The target is arsenate reductase from Abyssicoccus albus, possibly a single domain of it.

Target sequence: MMLKVYELKSCSTCKKAIKTLDDHDIPYERIDIRENPPTMDVLTHVIGLDDVDLDQMLNKRGNSYKELGLKEKLSDMAMTDVLKLMASDGMLIKRPFVYDGEQASFGFKESEFTNKWLNQ

The site is mostly helical, with M40 to G48 on one side and M79 to S88 on the other, and loops contribute L49, D50, V52, A78 and E102. The binder is a 70-residue minibinder that meets this surface with two helices.

Starting design: ESPEEYIIRQKRRLDKLEKLLIEIRKAYREEKKKGEVDKITVQLLRSLENVYNREKRKLEEFIREERRRQ

This is the structural model for those sequences.
Amino acid sequence: MMLKVYELKSCSTCKKAIKTLDDHDIPYERIDIRENPPTMDVLTHVIGLDDVDLDQMLNKRGNSYKELGLKEKLSDMAMTDVLKLMASDGMLIKRPFVYDGEQASFGFKESEFTNKWLNQ
Amino acid sequence: ESPEEYIIRQKRRLDKLEKLLIEIRKAYREEKKKGEVDKITVQLLRSLENVYNREKRKLEEFIREERRRQ
């Protein structure tokens, strides 16, 4: 399955991830995370992955996270309520979100990103 | 990763999904009792059921294939 990269064009971290994929000739599809957020099925599959937790998925620096007061509320919220928020607002999801149907990554740390997506 | 390690890892994933299913089913029942079910609750319930069932079938197929190779 082709990599899907959920991102924003203004996101510098996303640009670094895209450049890494381009430099290694890895095919991918760019998806605007605001206009076309990940589906509920994608989010539920990803949260079920062994190496993913809710904390990794959340954009804690974003306005949506701050305006909802999630820093204070998150520990008392049911995980399904948080999933509903992420499905309703793609800006709550940490960028870039990269997904191939089996694995996922959030954000960009070069060594971790290359190990997951380039050594397959 | 050995077939045994893979099976253990997938069972942990299924357990995680099952706990979420229990959570959302409870939310659905509570909303139905109030006479007003949120569309997002229904969407999440269907999604979790679909993902759980798909991953369970994949693991069952993997186990079946591993037994055939032995």
């Amino acid at each position: 399955m082709m990599l899907k990269v959920y991102e924003l064009k203004s996101c510098s971290t996303c640009k670094k991830a895209i450049k890494t994929l381009d430099d290694h000739d890895i095919p991918y599809e760019r998806i605007d995370i605001r206009e076309n957020p990940p589906t509920m099925d994608v989010l539920t599959h990803v949260i079920g992955l062994d190496d993913v937790d809710l904390d990794q998925m959340l954009n804690k620096r974003g306005n949506s996270y701050k305006e909802l007061g999630l820093k204070e509320k998150l520990s008392d919220m049911a995980m399904t309520d948080v999933l509903k928020l992420m499905a309703s607002d793609g800006m709550l999801i940490k960028r870039p979100f990269v997904y191939d149907g089996e694995q996922a990554s959030f954000g960009f740390k070069e060594s971790e990103f290359t190990n997951k997506w380039l050594n397959q | 990763e050995s077939p045994e390690e893979y099976i253990i890892r997938q069972k942990r994933r299924l357990d995680k999904l099952e706990k979420l299913l229990i959570e959302i089913r409870k939310a659905y029942r509570e909303e139905k009792k109030k006479g007003e079910v949120d569309k997002i609750t229904v969407q999440l319930l269907r999604s979790l059921e679909n993902v759980y069932n798909r991953e369970k079938r994949k693991l069952e197929e993997f186990i079946r294939e591993e037994r055939r190779r032995q």

All structures and outcomes here are computed predictions, not measurements. Each round makes one edit to the reference, meaning the best design so far.

Round 1 is S47A, in the binder's second helix, where the serine touches the target's M40 and D41 and hydrogen-bonds to both and to T44. Carrying S47A, the complex is predicted to be about as stable as the reference. Alanine keeps the M40 and D41 contacts without the hydrogen bonds, which suggests those bonds add little. The serine stays.

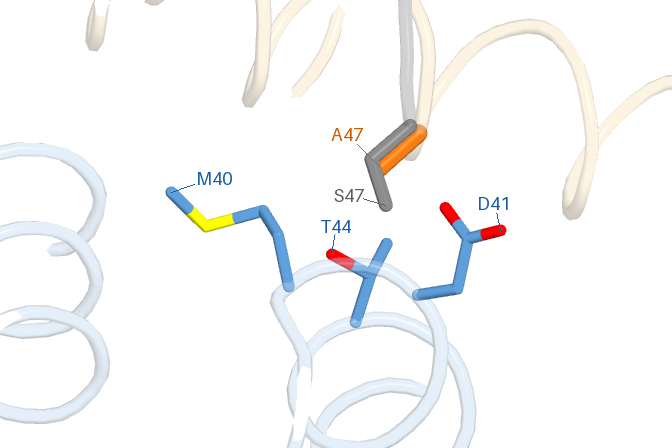
S47A beside the target's M40, D41 and T44, with the old side chain gray, the new one orange and target residues blue. In every panel, a dashed line is a polar contact in that particular model; the description keeps to bonds found in a majority of the models.

Round 2, L48H, replaces a second-helix leucine resting on the target's T44. Given this edit, the binder will likely bind much worse, so it is dropped. Histidine still meets T44, but the binder's E23 loses its hydrogen bonds to the target's T80. A polar ring may fit poorly here and disturb its neighbors.

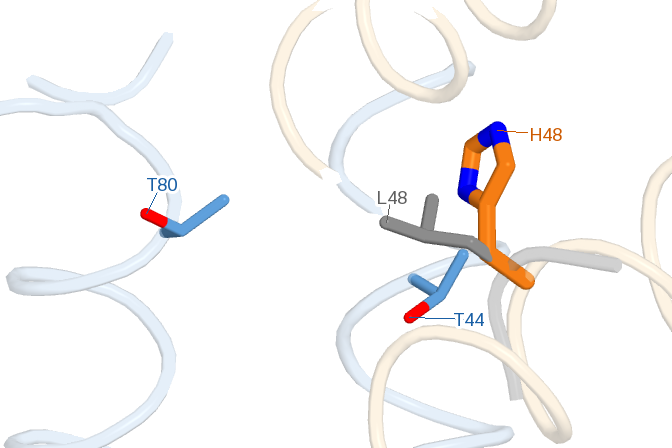
L48H with the target's T44 and T80.

Round 3 is R9Y, in the first helix, where arginine lies against the target's D50. The edit is likely detrimental to binding and is not kept. Tyrosine only grazes D50 and D51, and a neutral ring is plausibly a poorer partner for this acidic loop than a flexible, positive side chain.

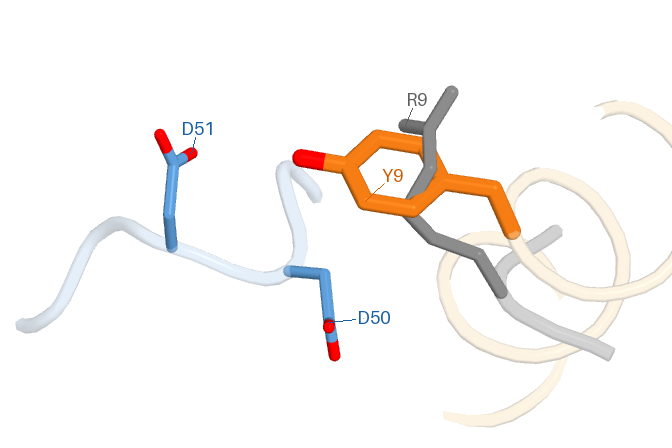
R9Y near the target's D50 and D51.

Round 4, L17Y, changes a first-helix leucine that covers the target's G48. The modelled complex appears more stable, and this design becomes the reference. Tyrosine keeps the G48 contact and adds a hydrogen bond to the backbone of the target's H45. Glycine leaves the helix surface exposed, so a ring can probably lie close while its hydroxyl reaches the backbone.

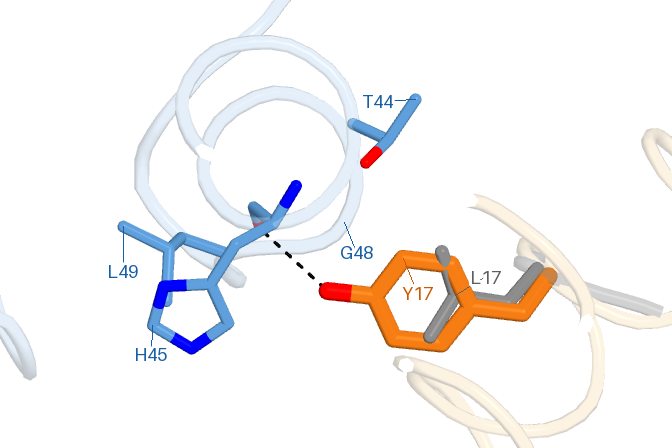
L17Y with the target's T44, H45, G48 and L49.

Round 5 is I8R, at a first-helix position with no consistent target contact. The binder will likely bind no differently, and the edit is set aside. Arginine also finds no steady partner. The binder's R9 loses a salt bridge to the target's D50 at no apparent net cost.

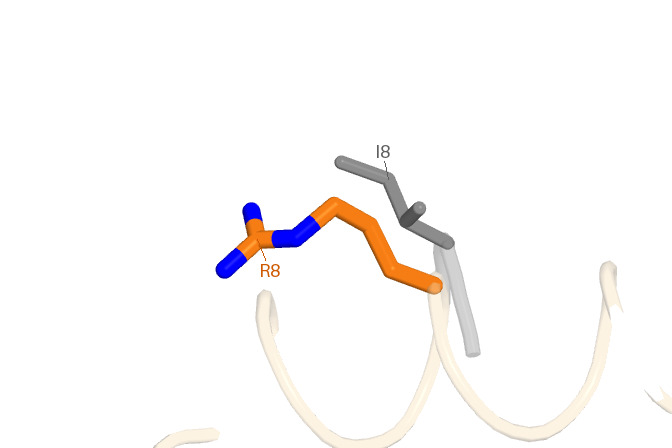
I8R, with no target residue near enough to draw.

Round 6, L44Y, alters a second-helix leucine nestled among the target's M40, T80, L83 and K84. The edit is predicted to be strongly detrimental to binding and is discarded. The variant cannot be placed reliably on the target, so its contacts are unknown. This largely nonpolar hollow is probably too tight for tyrosine.

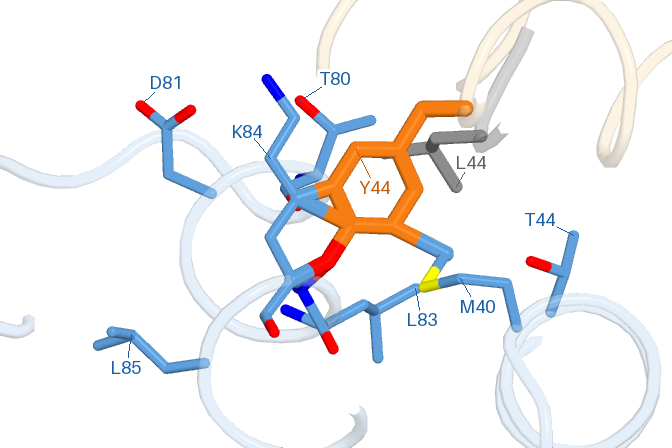
L44Y amid target residues including M40, T80, L83 and K84.

Round 7 tries L44K on the same leucine, again in the hollow by the target's M40 and L83. The complex appears far less stable in prediction, and leucine stays. Here too the binding geometry is uncertain. Lysine would bury a charge near the target's K84, and the two edits together suggest a need for both leucine's shape and its nonpolar character.

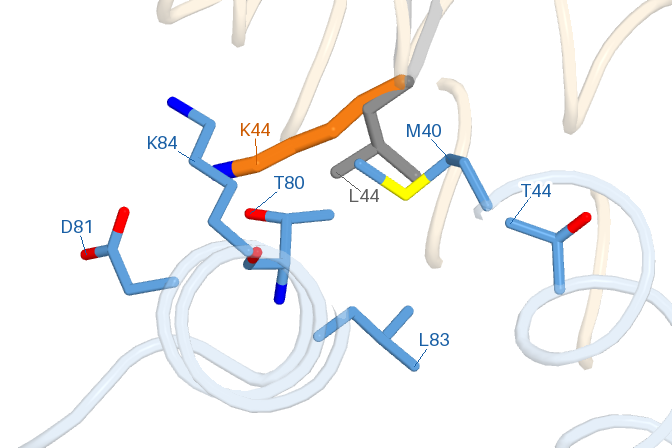
L44K laid onto the earlier design's pose, near the target's M40, T80, L83 and K84.

Round 8 is E23V. This first-helix glutamate touches the target's A78 and T80 and hydrogen-bonds to T80 and the M79 backbone. With valine, the binder is expected to bind about as well, so the reference stands. Only a contact with T80 remains. The hydrogen bonds may do little more than repay the cost of stripping water from the glutamate.

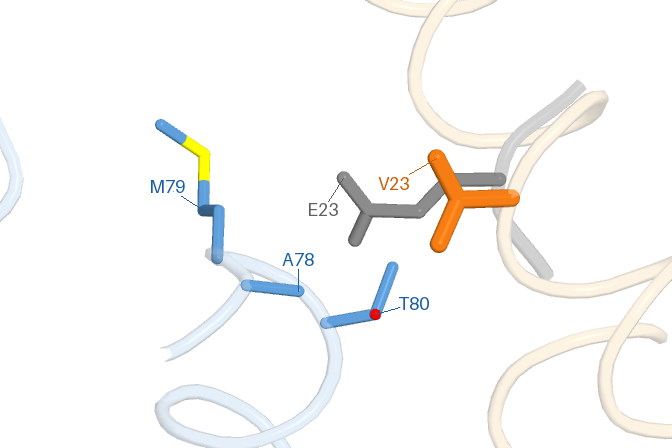
E23V with the target's A78, M79 and T80.

Round 9, E31G, removes a first-helix side chain that just brushes the target's K84. The edit is likely neutral for binding and is not carried forward. Glycine has no lasting target contact, so the opposite charges were probably too loosely paired to matter.

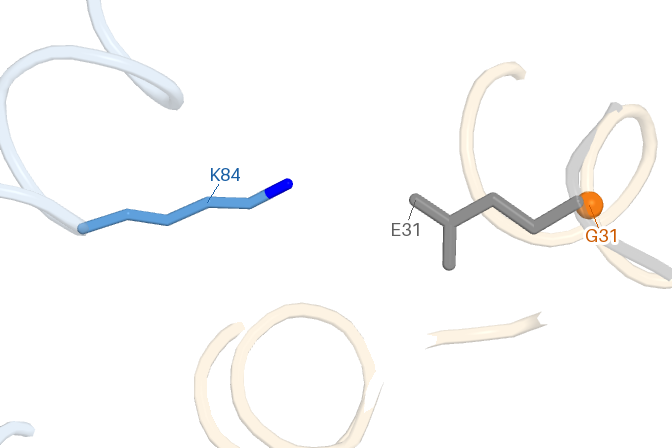
E31G near the target's K84.

Round 10 is L20Q, where the first-helix leucine sits against the target's M79 and T80. Carrying it, the complex is predicted to be far less stable, and the edit is dropped. No dependable arrangement on the target emerges. Glutamine is similar in size, so the likely problem is a polar amide in a spot that favors hydrocarbon.

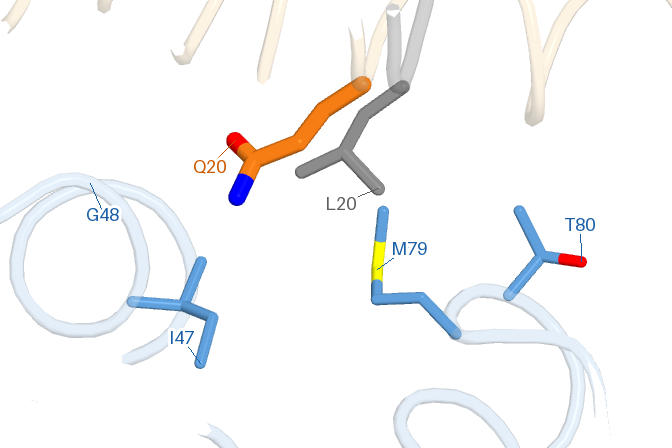
L20Q among the target's I47, G48, M79 and T80.

Round 11, Y17R, replaces the tyrosine that covers the target's G48 and bonds to the H45 backbone. The binder will likely bind about as well as the reference, which keeps its tyrosine. Arginine lies along H45 and G48 and hydrogen-bonds to the backbone of both T44 and H45. Reach and a hydrogen-bond donor seem to count for more than aromaticity.

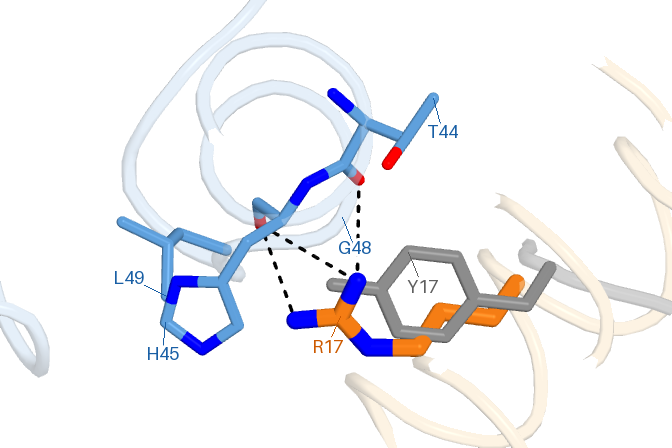
Y17R with the target's T44, H45, G48 and L49.

Round 12 is Q43S, at a second-helix glutamine that only skims the target's M40 in the reference. It is likely neutral for binding and is left out. Serine makes the same faint contact, as would be expected for a position on the rim.

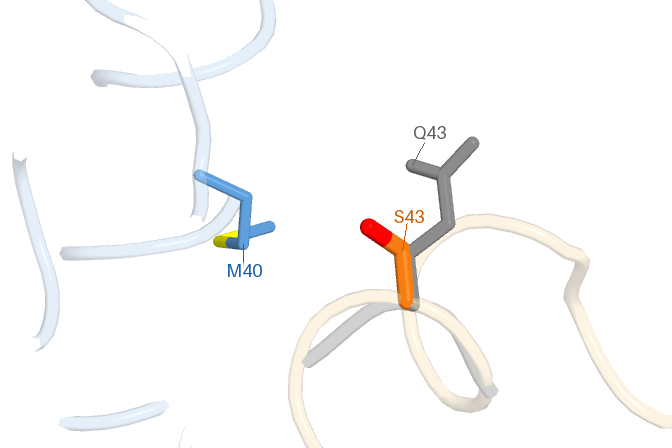
Q43S beside the target's M40.

Round 13, L48F, returns to the leucine on the target's T44. The computed complex appears far less stable, so leucine is retained. Phenylalanine touches more of the target, adding I47 and L83, yet the binder's E23 loses its bond to the T80 backbone and R9 its salt bridge to D50. Since polar and nonpolar rings both fare badly, bulk or shape is the likelier cause.

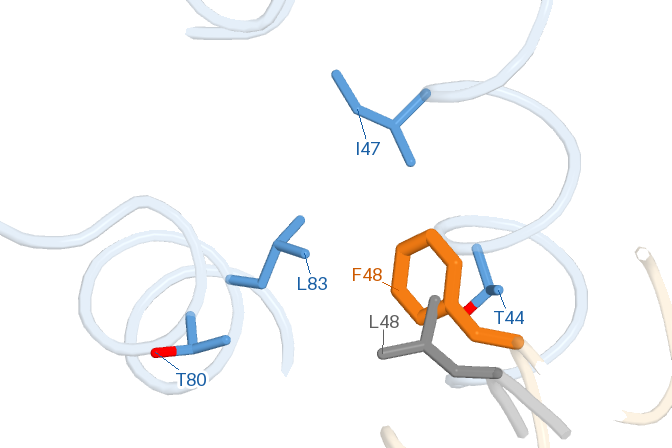
L48F with the target's T44, I47, T80 and L83.

Round 14 is Y17Q, again at the tyrosine spanning the target's H45 and G48. Given glutamine, the binder will likely bind much worse, and the edit is rejected. The new side chain hardly reaches either residue and makes no backbone bond. It seems to offer neither leucine's cover of G48 nor the length of tyrosine and arginine.

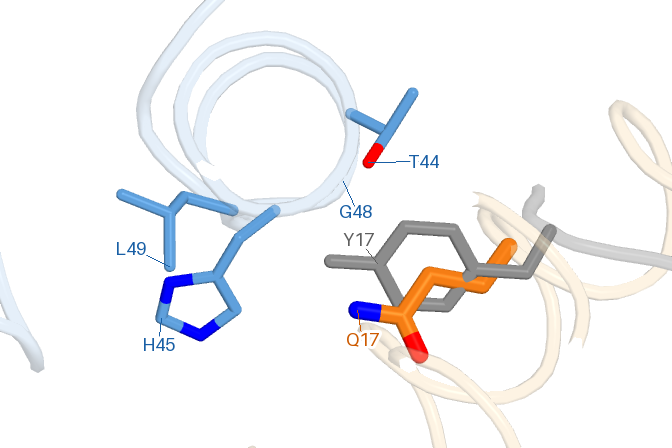
Y17Q with the target's T44, H45, G48 and L49.

Round 15, R13S, shortens a first-helix arginine that hydrogen-bonds to the target's H45 and leans on G48. The edit is likely beneficial for binding and joins L17Y in the reference. Serine bonds to the backbone of the target's G48 and D50, and the binder's K16 regains a bond to the V52 backbone, although R9 loses its salt bridge. A small hydroxyl may let the helix settle closer to the loop.

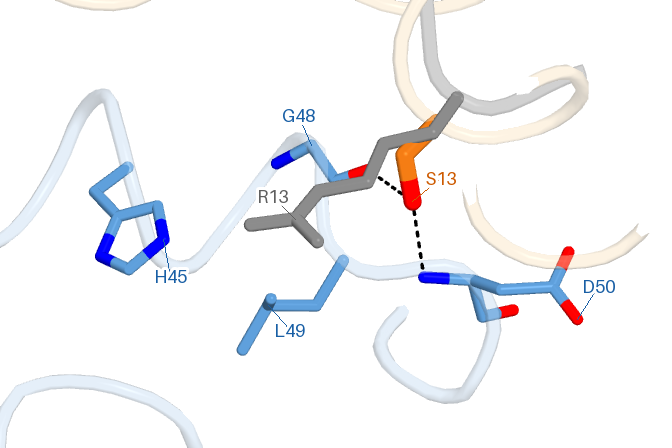
R13S with the target's H45, G48, L49 and D50.

Round 16 is I40S, where the second-helix isoleucine touches the target's K84. The predicted complex appears as stable as the reference, so isoleucine stays. Serine still contacts K84, suggesting that this edge position does not need a large nonpolar group.

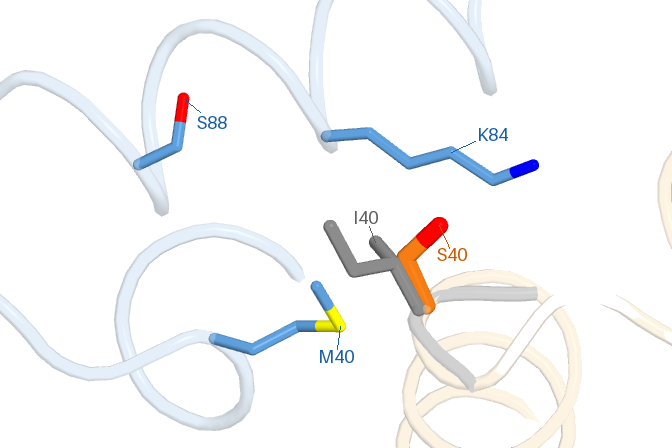
I40S with the target's M40, K84 and S88.

The best design overall carries R13S and L17Y. It is predicted to bind far better than the starting design, and its interface is modelled with confidence.

Final design: ESPEEYIIRQKRSLDKYEKLLIEIRKAYREEKKKGEVDKITVQLLRSLENVYNREKRKLEEFIREERRRQ

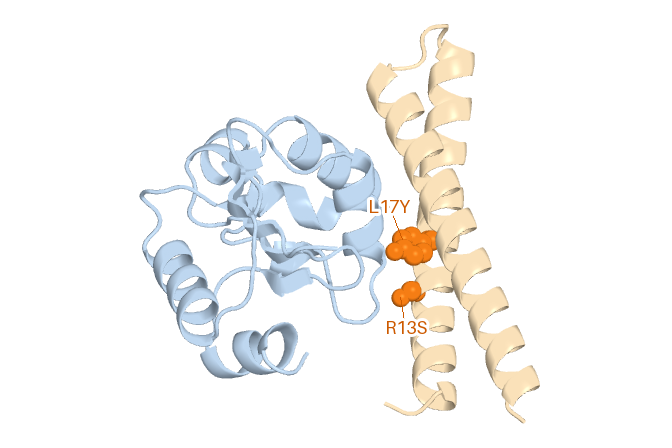
The whole final complex, with the target pale blue, the binder pale orange and the side chains that differ from the start as orange spheres.

The predictions favor a nonpolar core of three binder leucines: L20 against the target's M79, L44 among M40, T80, L83 and K84, and L48 on T44. Avoid rings at 44 and 48, lysine at 44 and glutamine at 20. Other aliphatic residues are untested there.

Beside that core, they favor hydrogen bonds to the target's exposed backbone from H45 to V52. Binder position 17 does best with a long donor that also covers G48, either tyrosine or arginine, and poorly with glutamine. Position 13 prefers a small serine to arginine. The binder's K16 also bonds to this stretch, but was never edited. Near the target's acidic D50, arginine is favored over tyrosine at position 9, though its salt bridge appears dispensable.

Binder positions 8, 23, 31, 40, 43 and 47 each tolerate the one edit tried, even where hydrogen bonds are lost. The predictions reward a close fit in the core and well-placed backbone bonds more than extra contacts for their own sake.